Client: The target is a bacterial S4 domain protein: MRLDKFLKLYRIIKRRTLAQQACDDGFVLVNGRPAKSGKELSQNDEVTVNFTQAGNRVRVKILRLRDGNVVSPEDISVTEEKLQ

The starting antibody Fv, numbered sequentially along each chain, is: VH: QVQLVQSGAEVKKPGSSVKVSCKASGGTSIILSLSWVRQAPGQGLEWMGWIDRLQDKTNYAQKFQGRVIITADESSNTAYMELNSLKSEDTAVYYCAKPRRPKSGEQGYHYANGLEIWGQGTMVTVSS VL: DIVLTQTPLSLPVSLGDQASISCRSSQSLLGSDGNTYLHWYLQKPGQSPKLLIYKVSNRASGVPDRFSGSGSGTDFTLKISRVEAEDLGVYFCSQGLIRGRPTFGAGTKLELK

This is the structural model for those sequences.
Amino acid sequence: MRLDKFLKLYRIIKRRTLAQQACDDGFVLVNGRPAKSGKELSQNDEVTVNFTQAGNRVRVKILRLRDGNVVSPEDISVTEEKLQ
Amino acid sequence: QVQLVQSGAEVKKPGSSVKVSCKASGGTSIILSLSWVRQAPGQGLEWMGWIDRLQDKTNYAQKFQGRVIITADESSNTAYMELNSLKSEDTAVYYCAKPRRPKSGEQGYHYANGLEIWGQGTMVTVSS
Amino acid sequence: DIVLTQTPLSLPVSLGDQASISCRSSQSLLGSDGNTYLHWYLQKPGQSPKLLIYKVSNRASGVPDRFSGSGSGTDFTLKISRVEAEDLGVYFCSQGLIRGRPTFGAGTKLELK
Repeated sequence: MRLDKFLKLYRIIKRRTLAQQACDDGFVLVNGRPAKSGKELSQNDEVTVNFTQAGNRVRVKILRLRDGNVVSPEDISVTEEKLQ
Repeated sequence: QVQLVQSGAEVKKPGSSVKVSCKASGGTSIILSLSWVRQAPGQGLEWMGWIDRLQDKTNYAQKFQGRVIITADESSNTAYMELNSLKSEDTAVYYCAKPRRPKSGEQGYHYANGLEIWGQGTMVTVSS
Repeated sequence: DIVLTQTPLSLPVSLGDQASISCRSSQSLLGSDGNTYLHWYLQKPGQSPKLLIYKVSNRASGVPDRFSGSGSGTDFTLKISRVEAEDLGVYFCSQGLIRGRPTFGAGTKLELK
């Protein structure tokens, strides 16, 4: 599953076009490294989104990766923290 | 390279409102994050507020709370700053500015707080 | 809000002089990621501000190496090793902490004696 599709489907970023731009602008990490919007994700990957303007960070651990557009909250583990 | 192009100079009467536009051009980038900064004649820079499209948030400096409205239109890639109840002390150049994009190889969670791309400025004159 | 205090407010120089501008923050600008979010801008007469130095010591694109930034915690310095005519203008320090509101120093006018 592409990174930009993942971010939209799991409602981390509400629009796919915004997710693509967030990746291009360097707000999104996969396993601690900046990732392009088209990166293919795997089970156990950690996706981090740094909302630097708003001052929070969201970490998403992928527990299960599905084919298609149907997702479950149990597919991922989400941690949110405030950036100092 | 993205450029920020602002609307033209305006002359306003006290008590009126002004709406300044800021359009991103010269690229395919969507405005995700934008700040508005003003500078009164002979004075320093004063941050007014920012918009964050990723989380649909705005934040305004306390001085402008209740008078400023910052919006963005994704379809035209244009942001707006509206300042209401204008006073003579609101006479200033108004800038839009975009934060820097993290460079390849920057470590950590790579957020940019420096304002790298600035519009040309819009002079707003409030005359009694 | 974080207050940034610049000194001096006016810095008369001759071309070729070394110049040093101070910025002091009311609280630490060290982020939880280990970065320090202190930036420097130059505004030349009639122009928009231009980002000069970001995160204390990193020169923005196209900025000559005669500009250097340093400091930590609450105390920061911008140095110009040899002032040229194109360096004249007003220098602002700025901070942008995560979840914080950006603030600016009052500016330092670099001008000829």

Consultant: All structures and binding outcomes here are computed, and none has experimental support.

Client: The first trial is heavy Lys57Tyr, in CDR-H2. What happens?

Consultant: Predicted affinity is lower, so the starting design remains the current lead. Lysine only grazes target Ala54, and tyrosine yields no reliable pose. So faint a contact does little to explain the loss.

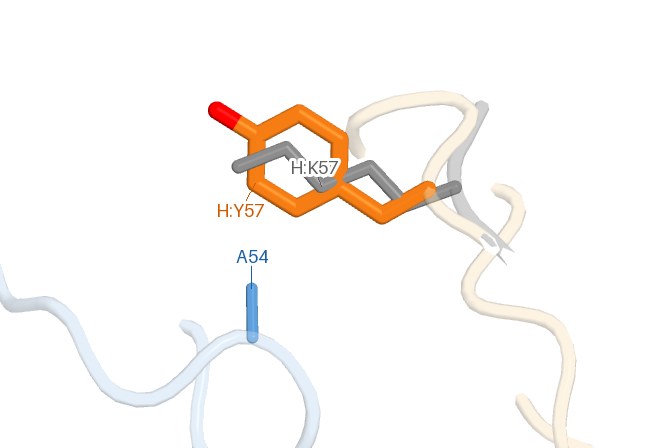
Heavy Lys57Tyr beside target Ala54, with the old side chain gray, the new one orange and target residues blue. Only one of the repeated predictions is pictured each time, with dashes for its possible hydrogen bonds; the description keeps to bonds found in a majority of the models.

Client: What about heavy Leu32Asp, Ser33Phe and Arg101Gly, with light Leu97Gly?

Consultant: A large predicted gain makes this the current lead. In CDR-H1, Asp32 gives up leucine's packing against target Gln21 and Phe27 and sits near the like-charged Asp25. Phe33 trades serine's hydrogen bond to target Gln53 for packing against Gln53 and Ala54. Heavy Gly101 loses the salt bridge to target Asp25, and light Gly97 loses a faint touch on Gln84.

The pose shifts too: heavy Ile30 reaches target Leu18, heavy Gln55 hydrogen-bonds to Asn56, and heavy Pro99 meets Gln53 as heavy Trp50 and Asp52 leave it. No single edit can take the credit.

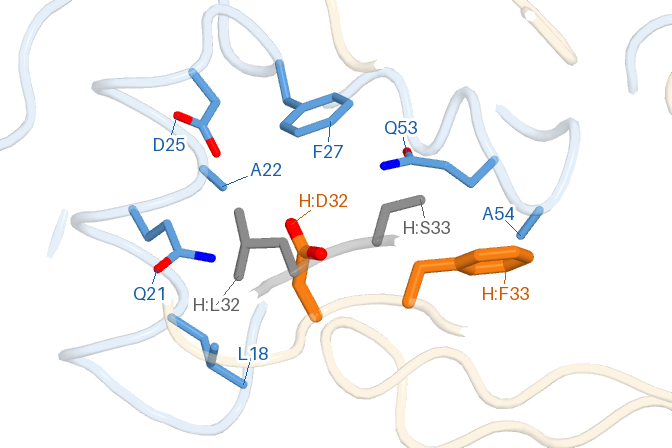
Heavy Leu32Asp and Ser33Phe with target Gln21, Asp25, Phe27, Gln53 and Ala54.

Client: And heavy Pro99Glu, in CDR-H3?

Consultant: It comes out ahead in the prediction and becomes the current lead. Both side chains rest against target Gln53, but heavy Asp32 gains a hydrogen bond to Gln21, heavy Tyr109 meets Asn50, and heavy Tyr111 exchanges packing on Thr52 and Leu83 for a backbone hydrogen bond to Thr52. Removing proline's constraint may let the loop settle better.

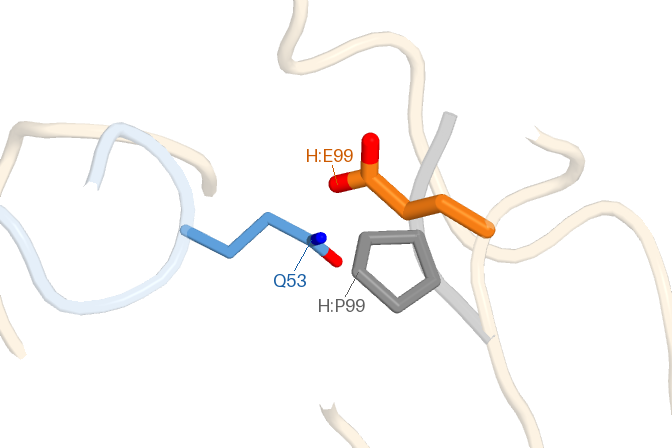
Heavy Pro99Glu beside target Gln53.

Client: How does heavy Pro102Gly fare?

Consultant: Predicted affinity is about level, and the current lead stays. Proline's contacts with target Asp25 and Phe27 give way to a backbone hydrogen bond to Asp25, while heavy Tyr111 loses its bond to Thr52. These changes may roughly cancel.

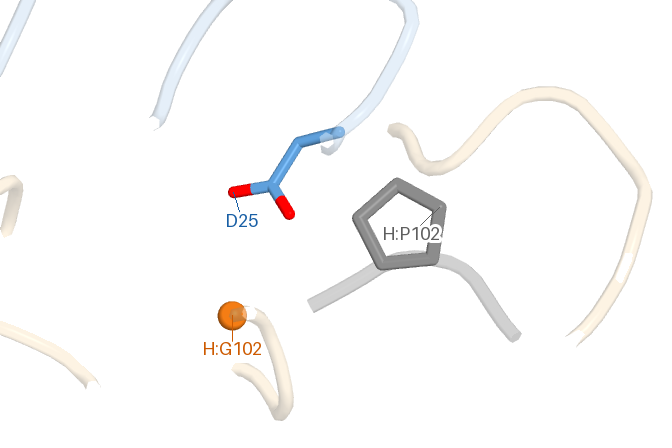
Heavy Pro102Gly beside target Asp25, with the old binder laid onto the new pose.

Client: What does heavy Asp52Leu do?

Consultant: It is far less likely to bind, by the model, and has no dependable pose. Aspartate merely brushes target Ala54, so its importance may lie in shaping CDR-H2, perhaps through hydrogen bonds that leucine cannot make.

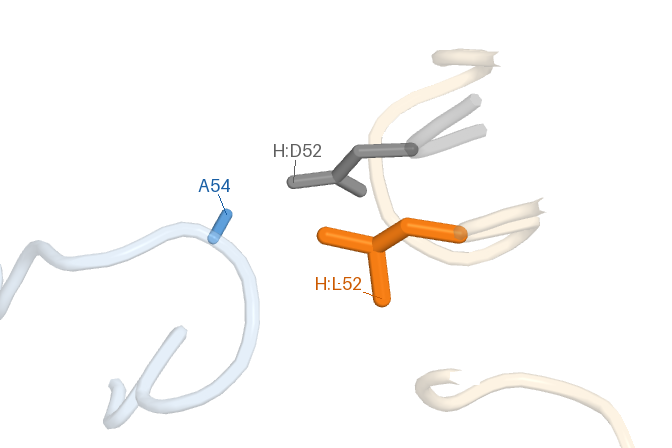
Heavy Asp52Leu beside target Ala54.

Client: Suppose we combine heavy Ile30Val, Phe33Trp and Asp56Ser with light Gly97Ile?

Consultant: The set is computed to be strongly unfavorable. In the current lead, heavy Ile30 lies against target Leu18 with a backbone hydrogen bond to Gln21, heavy Phe33 covers Gln53 and Ala54, and heavy Asp56 meets Lys14. Light Gly97 skims target Thr52 and Gln53. The variant cannot be placed with confidence, and this trial cannot apportion the blame.

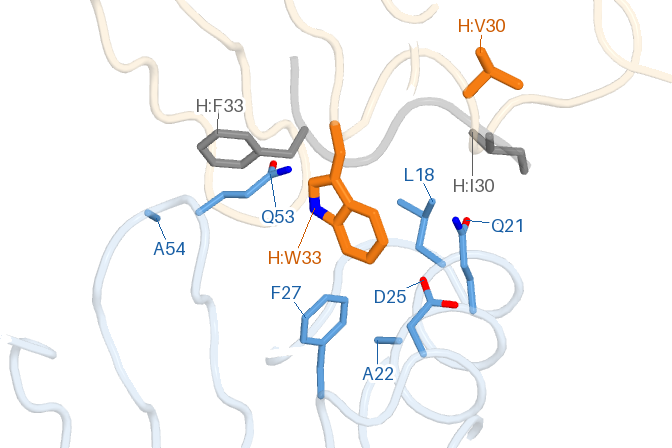
Heavy Phe33Trp and Ile30Val with target Leu18, Gln21, Gln53 and Ala54.

Client: What about heavy Gly101Arg?

Consultant: Predicted affinity is higher, and this is now the current lead. Glycine has no stable contact, whereas arginine lies along target Gln21 and Asp25 and forms a salt bridge with Asp25. Light Ser32 also reaches target Gln84. A positive charge seems to suit this acidic spot on the helix, and the earlier combined gain probably came despite removing it.

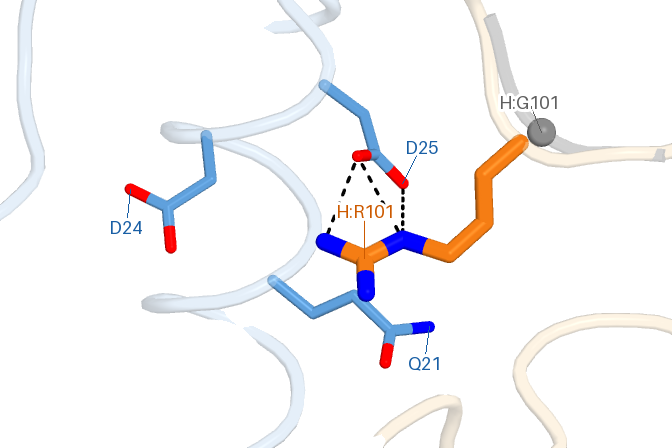
Heavy Gly101Arg with target Gln21, Asp24 and Asp25.

Client: And heavy Leu54Ile, in CDR-H2?

Consultant: That brings a large predicted loss. Leucine nestles among target Ile13, Leu18 and Phe51, and its backbone hydrogen-bonds to that of Lys14. Isoleucine keeps Ile13 and Phe51 but loses Leu18 and the bond, although heavy Asp56 gains a salt bridge to Lys14. Branching nearer the backbone probably fits this hydrophobic patch poorly.

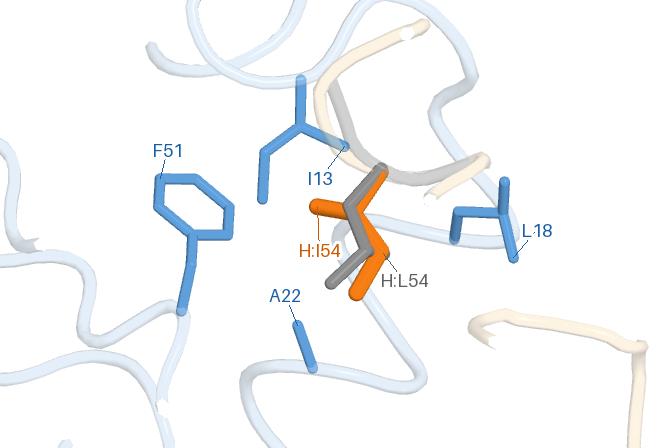
Heavy Leu54Ile with target Ile13, Leu18, Ala22 and Phe51.

Client: Next door, heavy Arg53Lys?

Consultant: The prediction is essentially unchanged, so we keep arginine. It rests against target Arg15 despite their like charges, while lysine only grazes Leu18. Losing the packing may be offset by less repulsion.

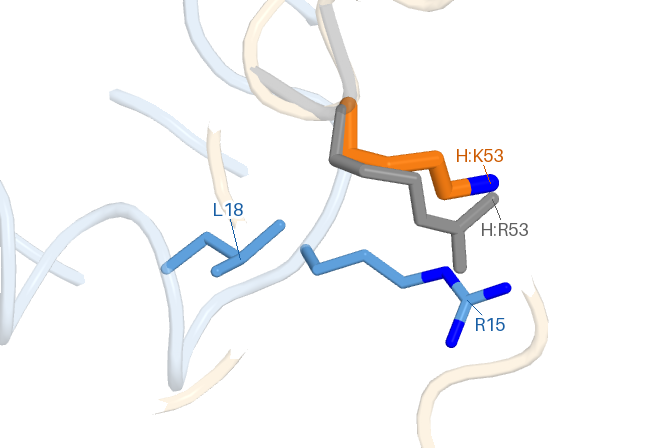
Heavy Arg53Lys with target Arg15 and Leu18.

Client: How does heavy Ile30Val do alone?

Consultant: It comes out far behind in the prediction. Valine retains both the contact with target Leu18 and the backbone hydrogen bond to Gln21. Farther away, heavy Pro102 loses target Asp25 and light Ser32 loses Gln84. The shorter side chain may subtly reseat the binder, but the local contacts do not explain so large a drop.

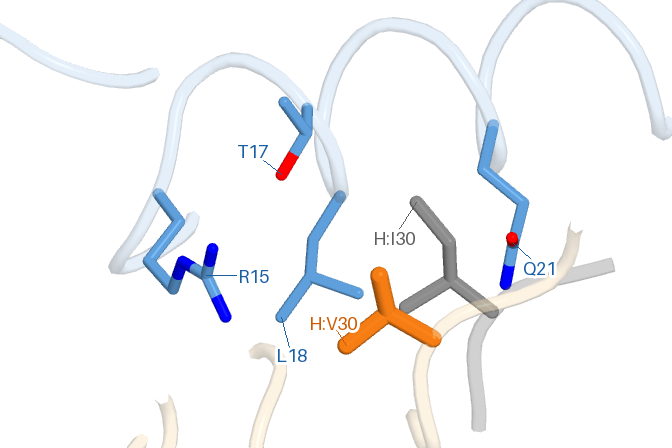
Heavy Ile30Val with target Arg15, Thr17, Leu18 and Gln21.

Client: What happens with heavy Arg101Leu?

Consultant: Predicted affinity is much lower. Arginine's salt bridge to target Asp25 and its packing on Gln21 vanish, leaving leucine just brushing Asp25 and Phe27. Heavy Pro102 again loses Asp25, and light Ser32 loses Gln84. With glycine also trailing arginine, reach and positive charge appear to matter more than hydrophobic bulk.

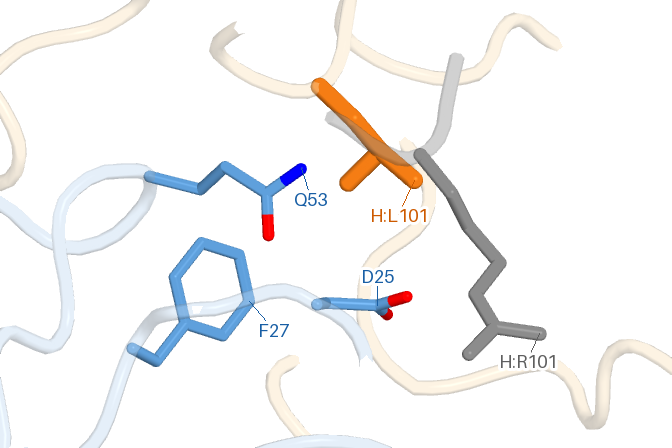
Heavy Arg101Leu with target Asp25, Phe27 and Gln53, with the old binder laid onto the new pose.

Client: And light Gly97Asn, in CDR-L3?

Consultant: The edit is computed to be very unfavorable. Glycine lightly touches target Thr52, and asparagine makes no lasting contact. Heavy Arg101 moves from target Gln21 to Phe27, heavy Pro102 loses Asp25 and Phe27, and heavy Tyr109 gains Leu83. A side chain here may disturb the neighboring CDR-H3.

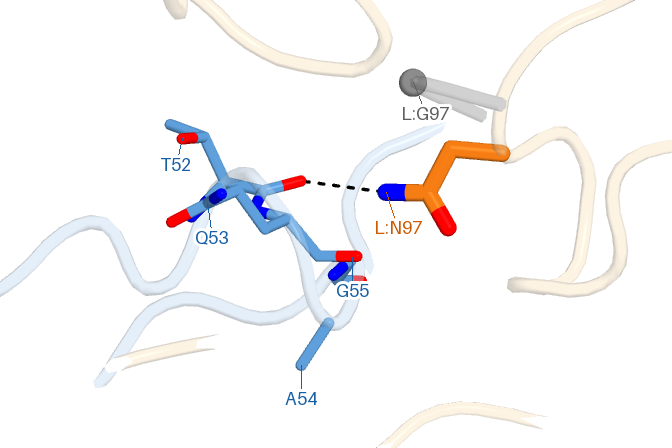
Light Gly97Asn with target Thr52, Gln53, Ala54 and Gly55.

Client: In the same loop, light Gly100Asp?

Consultant: It ties in the prediction, and the current lead stands. Neither residue engages the target consistently, which may be why the added charge is tolerated.

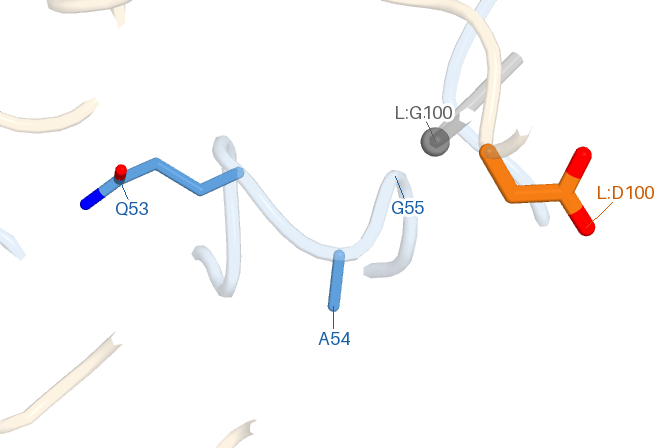
Light Gly100Asp with target Gln53, Ala54 and Gly55.

Client: What about heavy Lys57Val?

Consultant: By the model, it is much less likely to bind. In the current lead, lysine forms a salt bridge with target Glu80. Valine cannot, and no trustworthy pose emerges. That bridge may matter, though tyrosine also fell behind before it appeared, so lysine may have another role.

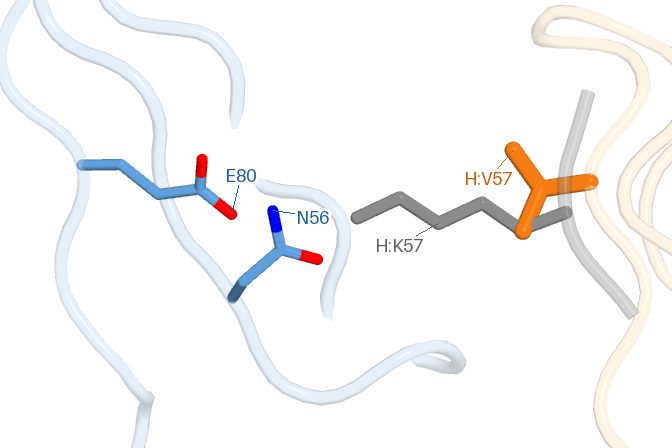
Heavy Lys57Val with target Asn56 and Glu80, with the variant laid onto the earlier design's pose.

Client: Now take heavy Asp56Gln, Gln107Met and Tyr109Trp, plus light Ser32Thr.

Consultant: Together they give a large predicted loss. Beforehand, heavy Asp56 contacts target Lys14 and forms a salt bridge with Arg15, heavy Gln107 meets Pro34, heavy Tyr109 meets Asn50, and light Ser32 meets Gln84. Afterward, the pose is uncertain. Removing an acid beside basic residues could hurt, but that edit is not isolated.

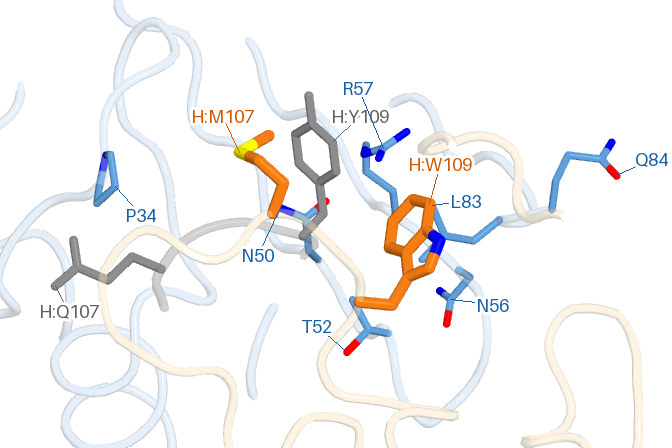
Heavy Tyr109Trp and Gln107Met with target Pro34, Asn50 and Thr52, with the variant laid onto the earlier design's pose.

Client: And heavy Gln107Glu and Gly108Val, with light Ser32Glu and Gly96Val?

Consultant: Predicted affinity hardly moves, so none is kept. Heavy Glu107 loses target Pro34, while heavy Val108 lies against Gly26 and Phe27, where glycine only skimmed Gly26. Light Glu32 keeps target Gln84 and adds a hydrogen bond between their backbones. Light position 96 has no stable contact either way. Gains and losses may balance.

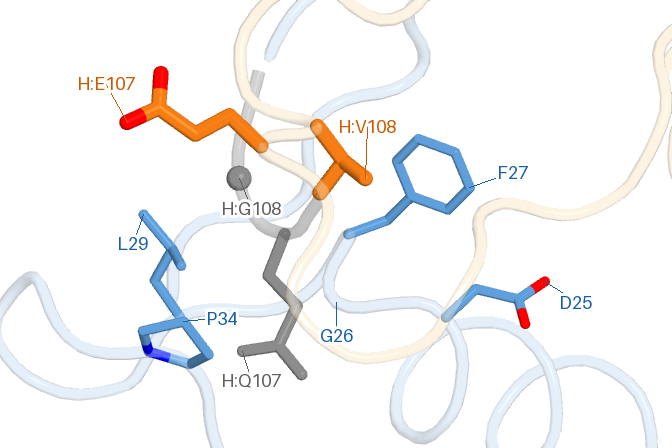
Heavy Gly108Val and Gln107Glu with target Gly26, Phe27 and Pro34.

Client: Which design is best overall?

Consultant: The one carrying heavy Leu32Asp, Ser33Phe and Pro99Glu and light Leu97Gly, with heavy Arg101 restored. It has a confidently modelled interface and far higher predicted affinity than the start: VH: QVQLVQSGAEVKKPGSSVKVSCKASGGTSIIDFLSWVRQAPGQGLEWMGWIDRLQDKTNYAQKFQGRVIITADESSNTAYMELNSLKSEDTAVYYCAKERRPKSGEQGYHYANGLEIWGQGTMVTVSS VL: DIVLTQTPLSLPVSLGDQASISCRSSQSLLGSDGNTYLHWYLQKPGQSPKLLIYKVSNRASGVPDRFSGSGSGTDFTLKISRVEAEDLGVYFCSQGGIRGRPTFGAGTKLELK

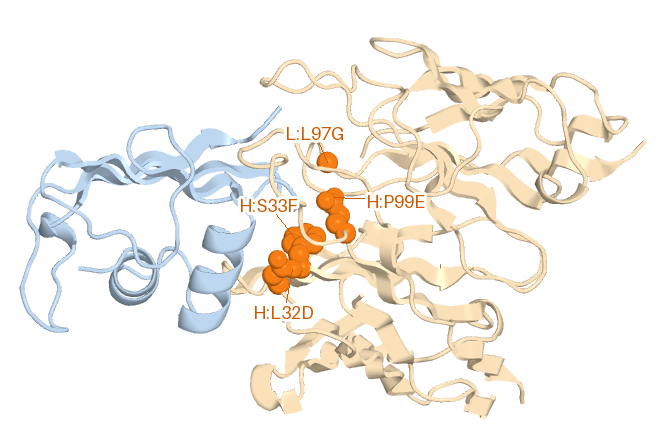
The whole final complex, with the target pale blue, the binder pale orange and side chains that differ from the start as orange spheres.

Client: So what does this target want from a binder?

Consultant: The predictions favor an interface carried mainly by the heavy chain. Its hydrophobic contacts need precise shapes: Leu54 against target Ile13, Leu18 and Phe51, and Ile30 against Leu18. Around them, the model prefers complementary charges, with heavy Arg101 facing target Asp25 and heavy Lys57 facing Glu80. It also favors glutamate over proline at heavy 99, and keeping heavy Asp52 and light Gly97, possibly for loop shape.

Heavy Asp32, Phe33 and Asp56 belong to the best design, but their individual worth is untested. Heavy 53 and 102 and light 100 tolerate the edits tried. The predictions argue against replacing the paired charges with hydrophobic residues, or assuming that leucine, isoleucine and valine are interchangeable.